Our target is small nuclear ribonucleoprotein G, and this is its sequence: MCLTGFMDKKLSLKLNGGRHVQGILQGFDPFMNLVIDECVEMATSGQQNNTGMVVIRGNSIITLEALE

The binder is a helical miniprotein of 94 residues, which starts out as: SKLMKIIKVLRQMAIAFRKEIGDPKKLEKEALQAIKDAKKDLSVEDYEDAILVVSTKLQKAKKEAKSPLQKAYVDAFKRLRKILEDNYEELKNQ

A model of the two together, with the target as the first chain:
């Protein structure tokens, strides 16, 4: 997967455990560990939990898509 | 967490770089203090995360720096990356 085209774009990430986050891709490494800024976790209740800047470990990612 | 405090200061530096404000030496000192305070508590993976964050910010800053203030932030990011890398290697060799 080529992440270069996703740089600085808002992404939607489905993670292990049914977690869903959105944020802006700031950087990555060859193992798909991602630096995500303005990261918001979408709670099952619809409530958003803002986490700021985080690293998302590649092994926790189920799906990744750009939200344009 | 101690990792998140380090990341927070790095994010503040990146914002200050982009807005061409603040004092690179002061923010670097804050980041160094956060790194020092965290040294005994960070795992190998925590260092990898911190290094990825600072490397990401450094790469963007090096590409975009134009003003003397922005170049000072680039130098600050380089020094912080070196310190994190040194601490990471020290931990791996224990």
């Amino acid at each position: 997967m080529c992440l270069t085209g996703f740089m600085d774009k808002k992404l939607s990430l489905k993670l292990n455990g049914g977690r869903h986050v959105q944020g802006i891709l700031q950087g990555f490494d060859p193992f798909m560990n991602l630096v995500i800024d303005e990261c918001v976790e979408m709670a099952t209740s619809g409530q958003q939990n803002n986490t700021g800047m985080v690293v998302i470990r590649g092994n926790s990612i189920i799906t990744l898509e750009a939200l344009e | 967490s101690k990792l998140m405090k380090i990341i927070k200061v790095l994010r503040q530096m990146a914002i200050a770089f982009r807005k061409e404000i603040g004092d690179p030496k002061k923010l670097e000192k804050e980041a160094l203090q956060a790194i020092k305070d965290a040294k005994k508590d960070l795992s190998v993976e925590d260092y990898e995360d911190a290094i990825l964050v600072v490397s990401t910010k450094l790469q963007k800053a090096k590409k975009e720096a134009k003003s003397p203030l922005q170049k000072a932030y680039v130098d600050a990011f380089k020094r912080l990356r070196k310190i994190l890398e040194d601490n990471y290697e020290e931990l791996k060799n224990q």

Everything here, structures and effects on binding alike, is inferred by computation rather than observed.

The site is made mostly of the target's strands. A central patch around Val35, Met53 and Val55 is bordered by polar residues, including Asp8, Gln26, Asp37 and Arg57. The binder meets it with its third helix and part of its first. At each step we change the best design so far, which we call the parent.

We begin with R11Q and E45D in the binder: likely a poorer binder than the parent. Arg11, on the first helix, lies against the target's Asp37 and Met53 and forms a salt bridge with the aspartate. Neutral glutamine keeps only the Met53 contact. On the third helix, Asp45 gains a salt bridge to the target's Arg57, which Glu45 only grazed, but apparently this does not make up for the loss.

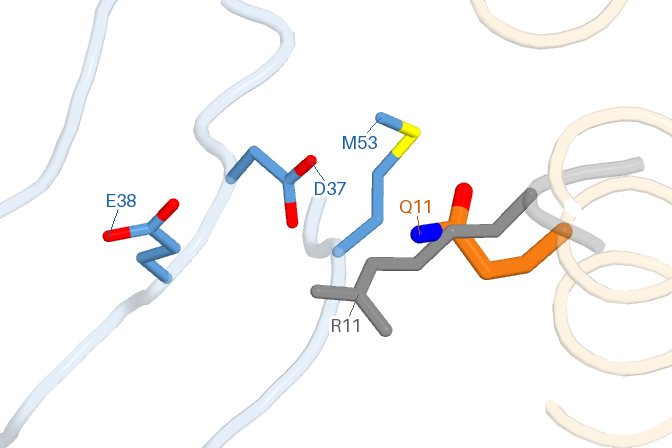
R11Q beside the target's Asp37, Glu38 and Met53, with the old side chain in gray, the new one in orange and target residues in blue. Dashes in these pictures mark polar contacts in a single prediction; a bond that most other predictions lack is treated as absent in the text.

As for R11M with D49V, the binder is predicted to end up binding far worse. In the parent, Asp49 on the third helix rests on the target's Val55 and pairs with its Arg57. The variant cannot be placed reliably, so we have no new contacts to read. Both replacements are uncharged, and losing both salt bridges is a plausible cause.

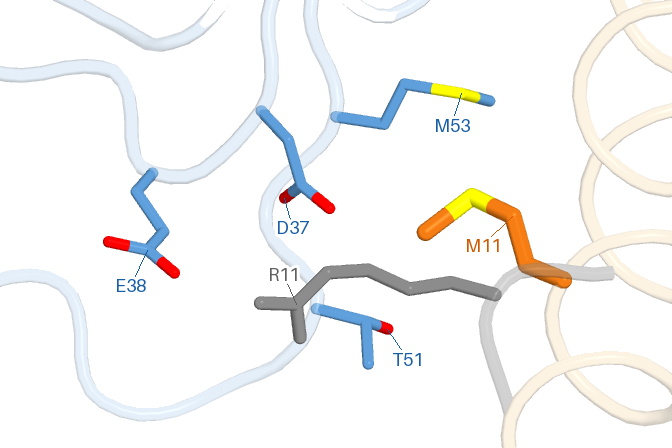
R11M with the target's Asp37, Glu38, Thr51 and Met53.

The D49F and K57V variant loses a great deal of predicted affinity. Phenylalanine puts a bulky, neutral ring where Asp49 met the target's arginine. Valine shortens the binder's Lys57, a third-helix residue that reaches the target's Met53. No dependable complex emerges, and we cannot divide the blame.

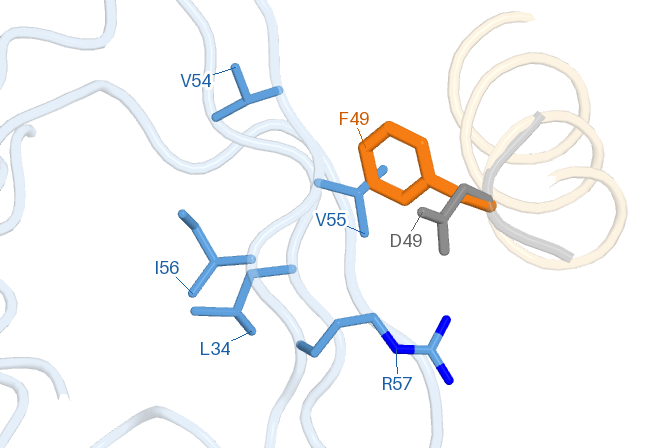
D49F, laid onto the parent's pose, near the target's Val54, Val55 and Arg57.

The interface with the target after L52F and V53F is plausibly much less stable. These neighbors sit midway along the third helix. In the parent, both touch the target's Val35, and Leu52 also touches its Asn33. Two aromatic rings may be too much for this space, though that is an inference, since the variant's position is uncertain.

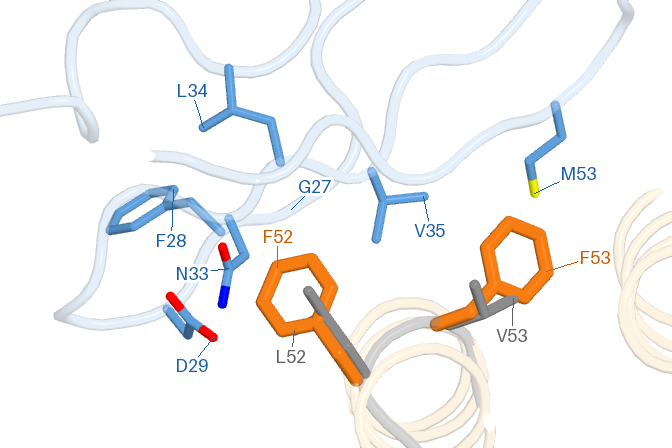
L52F and V53F, laid onto the parent's pose, over target residues including Asn33, Val35 and Met53.

Next, K92R in the binder: likely on par with the parent. This position is near the end of the fourth helix, where neither lysine nor arginine keeps hold of the target, and the charge stays the same. We still have the starting design as our parent.

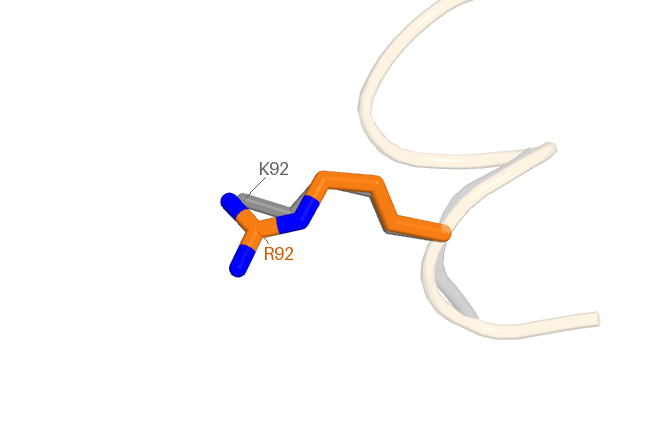
K92R, with no target residue close enough to draw.

With R11L and K60Y, the binder is expected to bind far worse. The parent's Lys60, on the third helix, makes a salt bridge to the target's Asp8 and a hydrogen bond to its Gln26. The variant has no clear binding position. Leucine and tyrosine both remove a positive charge facing a target aspartate, which may explain why.

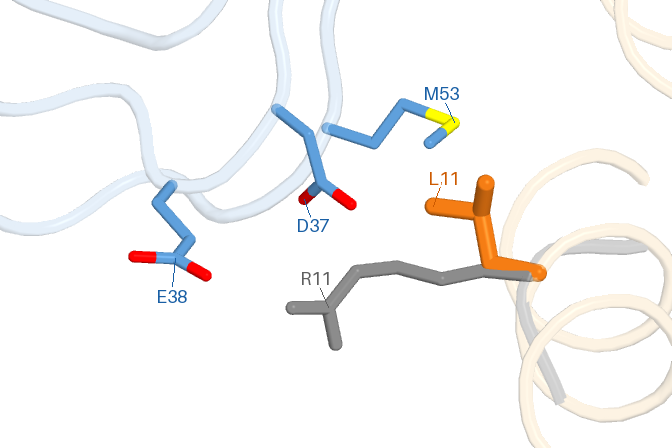
R11L, laid onto the parent's pose, near the target's Asp37, Glu38 and Met53.

The D46E and T56V variant gains predicted affinity. Both changes are on the third helix, but residue 46 has no lasting contact with the target in either form. Thr56 touches only the target's Gln26, whereas Val56 also reaches Gly27 and Val35. Valine has nearly the shape of threonine, with a methyl in place of the hydroxyl, so it should suit this greasy spot. It is the likelier contributor, although we never see it alone. The binder's Lys60 loses its hydrogen bond to Gln26, yet the variant comes out ahead, and both changes pass into the new parent.

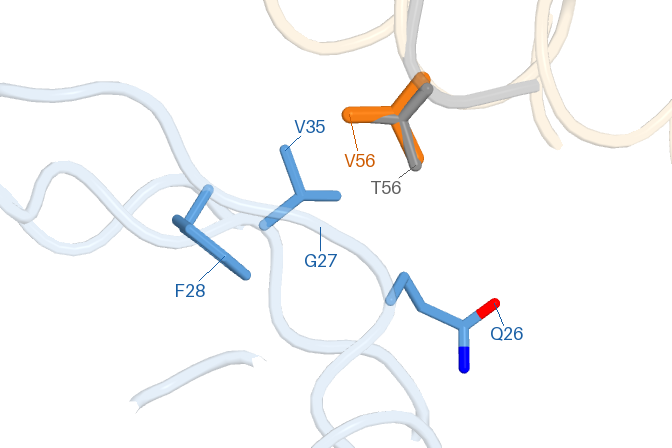
T56V against the target's Gln26, Gly27, Phe28 and Val35.

After E30M and K63A, the interface is plausibly as stable as before. Glu30 is on the second helix and Lys63 on the third, and neither they nor their replacements engage the target consistently. These charges seem dispensable, but we gain nothing by removing them, so the parent stands.

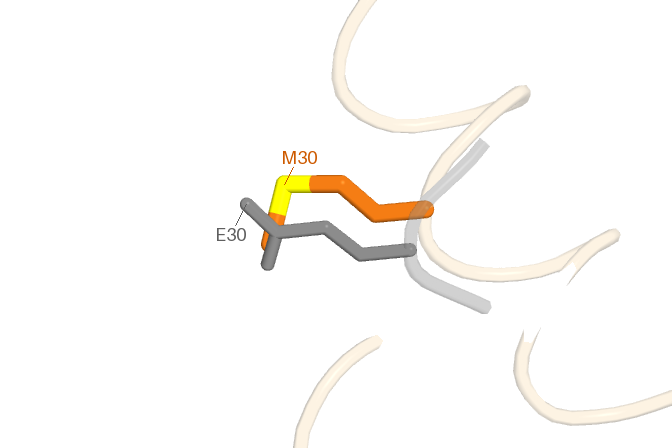
E30M, with no target residue within drawing range.

Now I83V and K92R in the binder: likely a match for the parent. One change trims a hydrophobic side chain, and the other repeats the lysine-to-arginine swap. Both lie on the fourth helix, without persistent target contacts before or after, and neither is kept.

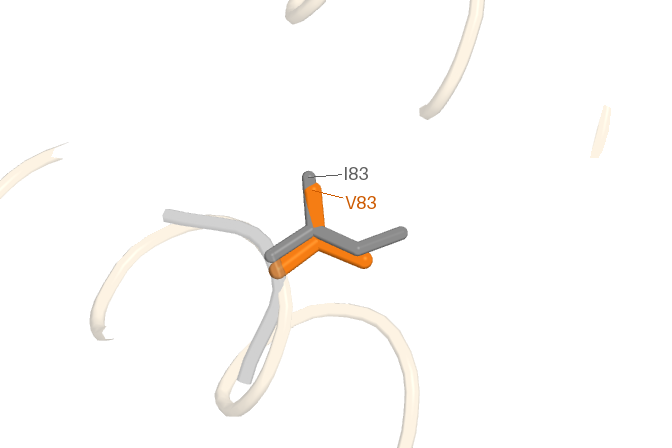
I83V, with no target residue near enough to appear.

As for R11H, the binder ends up binding worse in the prediction. Here we see a change at position 11 by itself. Histidine still touches the target's Met53, but the packing and salt bridge with Asp37 are gone, just as with glutamine. Histidine is shorter than arginine and mostly neutral, which suggests that this position needs reach and positive charge.

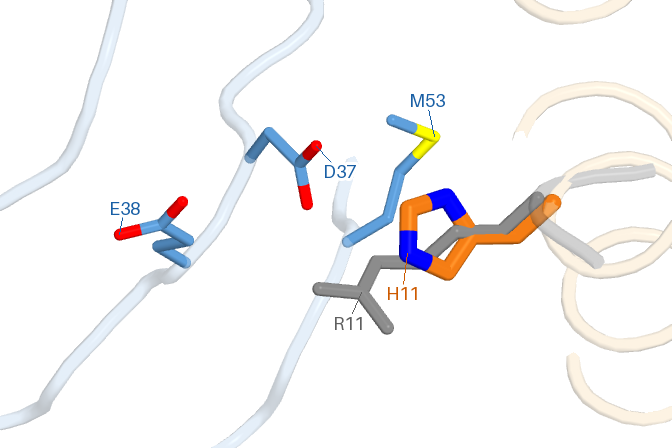
R11H beside the target's Asp37, Glu38 and Met53.

The E89Q variant keeps its predicted affinity. An acid on the fourth helix becomes an amide, and neither has a regular partner on the target. We leave Glu89 as it is.

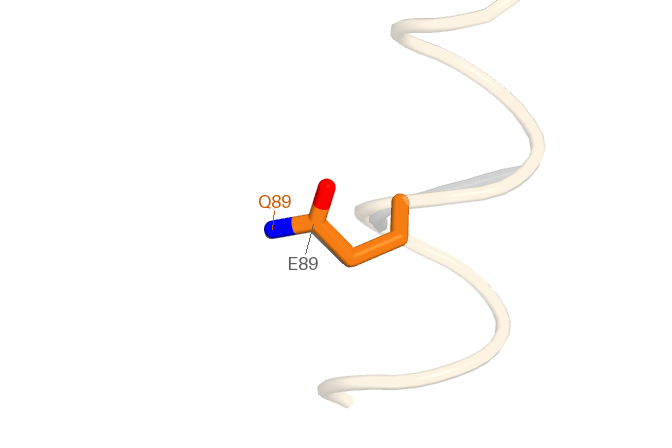
E89Q, with no target residue close enough to show.

The interface after K57H and K60R is plausibly more stable. The binder's His57 rests on the target's Met53, as the lysine did. At position 60, the parent's lysine pairs with the target's Asp8 and leans on Gln26. Arginine preserves that salt bridge and forms a hydrogen bond to the backbone of Gln26, a double role that suits its broad guanidinium group. That bond may account for the gain, but the histidine could also contribute. We carry both forward.

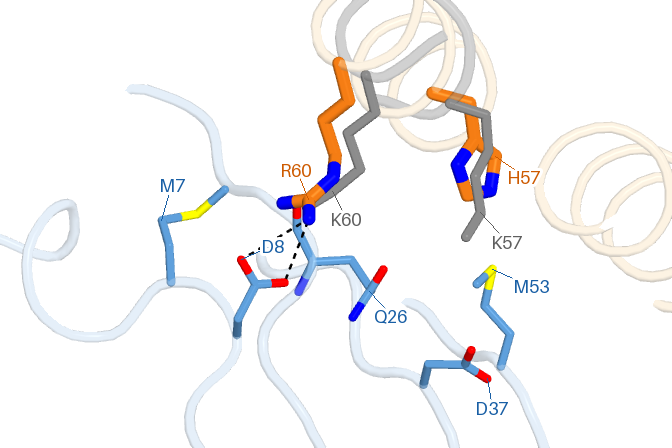
K60R and K57H with target residues including Asp8, Gln26 and Met53.

Then H57L in the binder: likely a better binder than the parent. Leucine touches the same target residue, Met53, and the binder's Arg60 now packs against Gln26 as well. Because this change comes alone, we can credit it directly. Across lysine, histidine and leucine, the contact is with methionine, so a fully nonpolar side chain of this size is probably the better fit. Leucine also favors a helix. This variant becomes the parent.

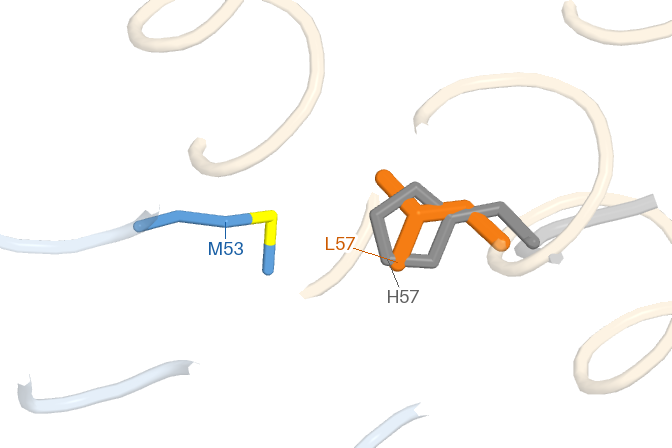
H57L next to the target's Met53.

With R60Y and K63Q, the binder is predicted to bind far worse. The parent's Arg60 holds both Asp8 and Gln26 of the target, while Lys63 has no settled contact. The variant yields no trustworthy arrangement. Position 63 has already tolerated alanine, and tyrosine at 60 has now featured in two severe drops, so suspicion falls on the tyrosine, which cannot form the salt bridge.

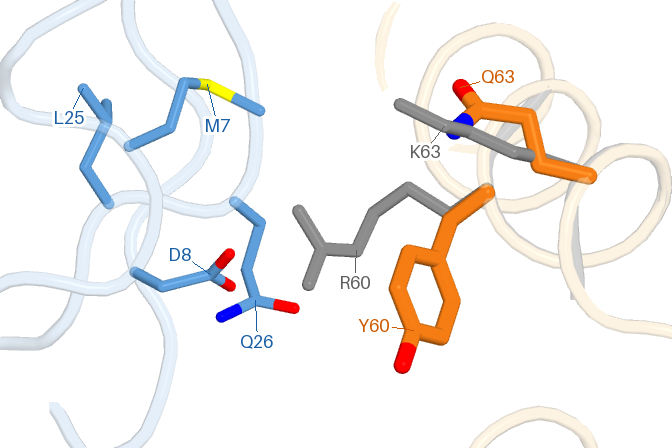
R60Y and K63Q, laid onto the parent's pose, near the target's Met7, Asp8, Leu25 and Gln26.

The R11W and R60K variant loses much of its predicted affinity. Trp11 touches the target's Met53 and makes a hydrogen bond to Asp37, but the salt bridge is lost. Lys60 still pairs with Asp8 and lies against Gln26, but gives up the bond to its backbone. Both ends of the interface seem to be weakened, although these contacts alone hardly explain so large a fall.

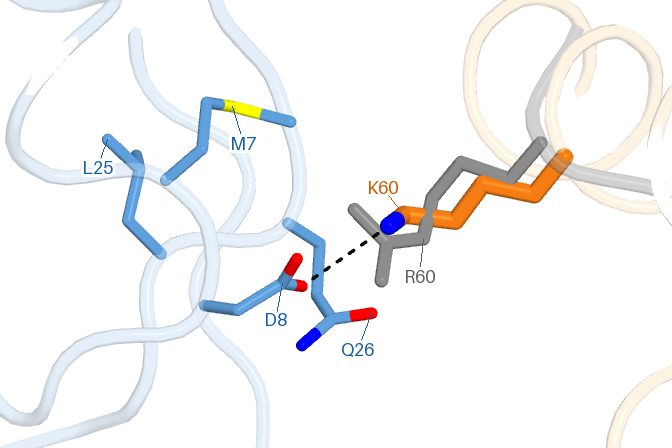
R60K near the target's Met7, Asp8, Leu25 and Gln26.

The interface after I7F is plausibly about as stable as before. Ile7, on the first helix, touches the target's Met53, while phenylalanine meets Val54 and Val55 instead. One hydrophobic contact appears to be traded for another of similar worth, and the parent keeps its isoleucine.

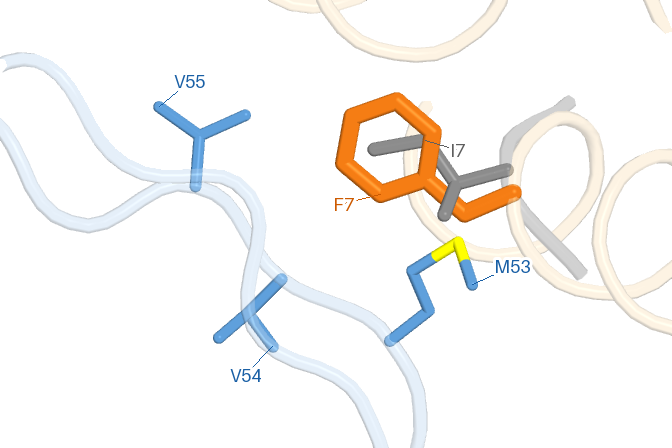
I7F alongside the target's Met53, Val54 and Val55.

Now D49L and V56W in the binder: likely a far poorer binder than the parent. Leucine removes the charge that Asp49 offers the target's Arg57. Tryptophan puts a very large ring where Val56 fits against the target's Gln26, Gly27 and Val35. We get no credible placement, and either lost charge or crowding could be responsible.

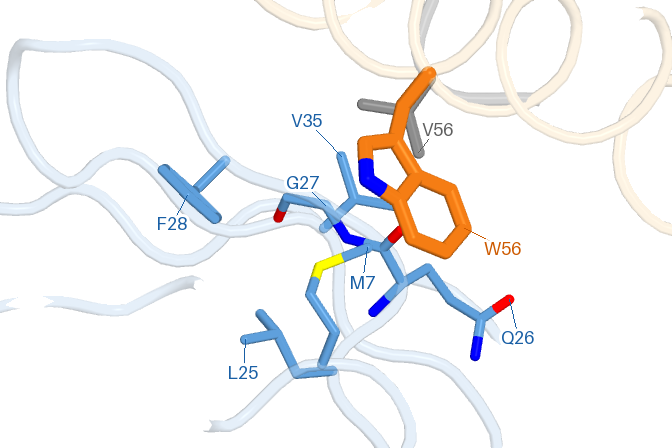
V56W, laid onto the parent's pose, near target residues including Gln26, Gly27 and Val35.

The best design is therefore the one we reach with H57L, and its sequence is: SKLMKIIKVLRQMAIAFRKEIGDPKKLEKEALQAIKDAKKDLSVEEYEDAILVVSVLLQRAKKEAKSPLQKAYVDAFKRLRKILEDNYEELKNQ

It differs from the start by D46E, T56V, K57L and K60R, all on the third helix. It is predicted to bind far better, and its interface is modelled with confidence.

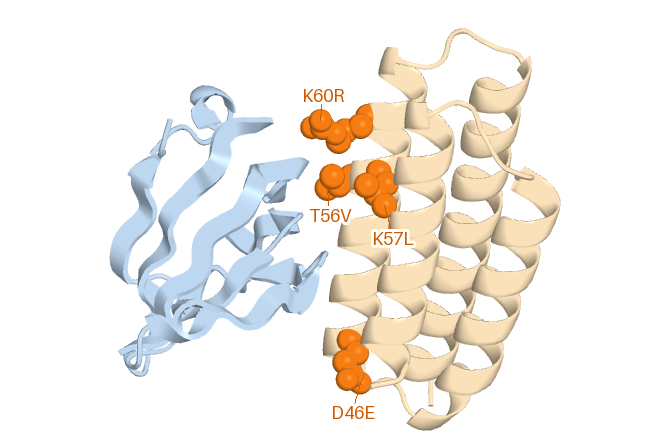
The whole final complex, with the target in pale blue, the binder in pale orange and side chains that differ from the start as orange spheres.

So what does this target want? The predictions favor a nonpolar center of modest side chains. The binder's Leu52, Val53 and Val56 gather around the target's Val35, while its Leu57 and Ile7 meet the target's Met53. Position 7 also accepts phenylalanine, without benefit.

Around that center, they favor complementary charges: the binder's Arg11 for the target's Asp37, its Asp49 for the target's Arg57, and its Arg60 for the target's Asp8 and the backbone of Gln26. The evidence is most direct at position 11, since 49 and 60 only ever change alongside something else.

The predictions argue against removing those charges and against large aromatic rings at 52, 53 and 56, though the rings too are seen only in paired changes. The changes tried on the second and fourth helices make little difference. The favored binder keeps its salt bridges and fills the space between them with compact hydrophobic side chains.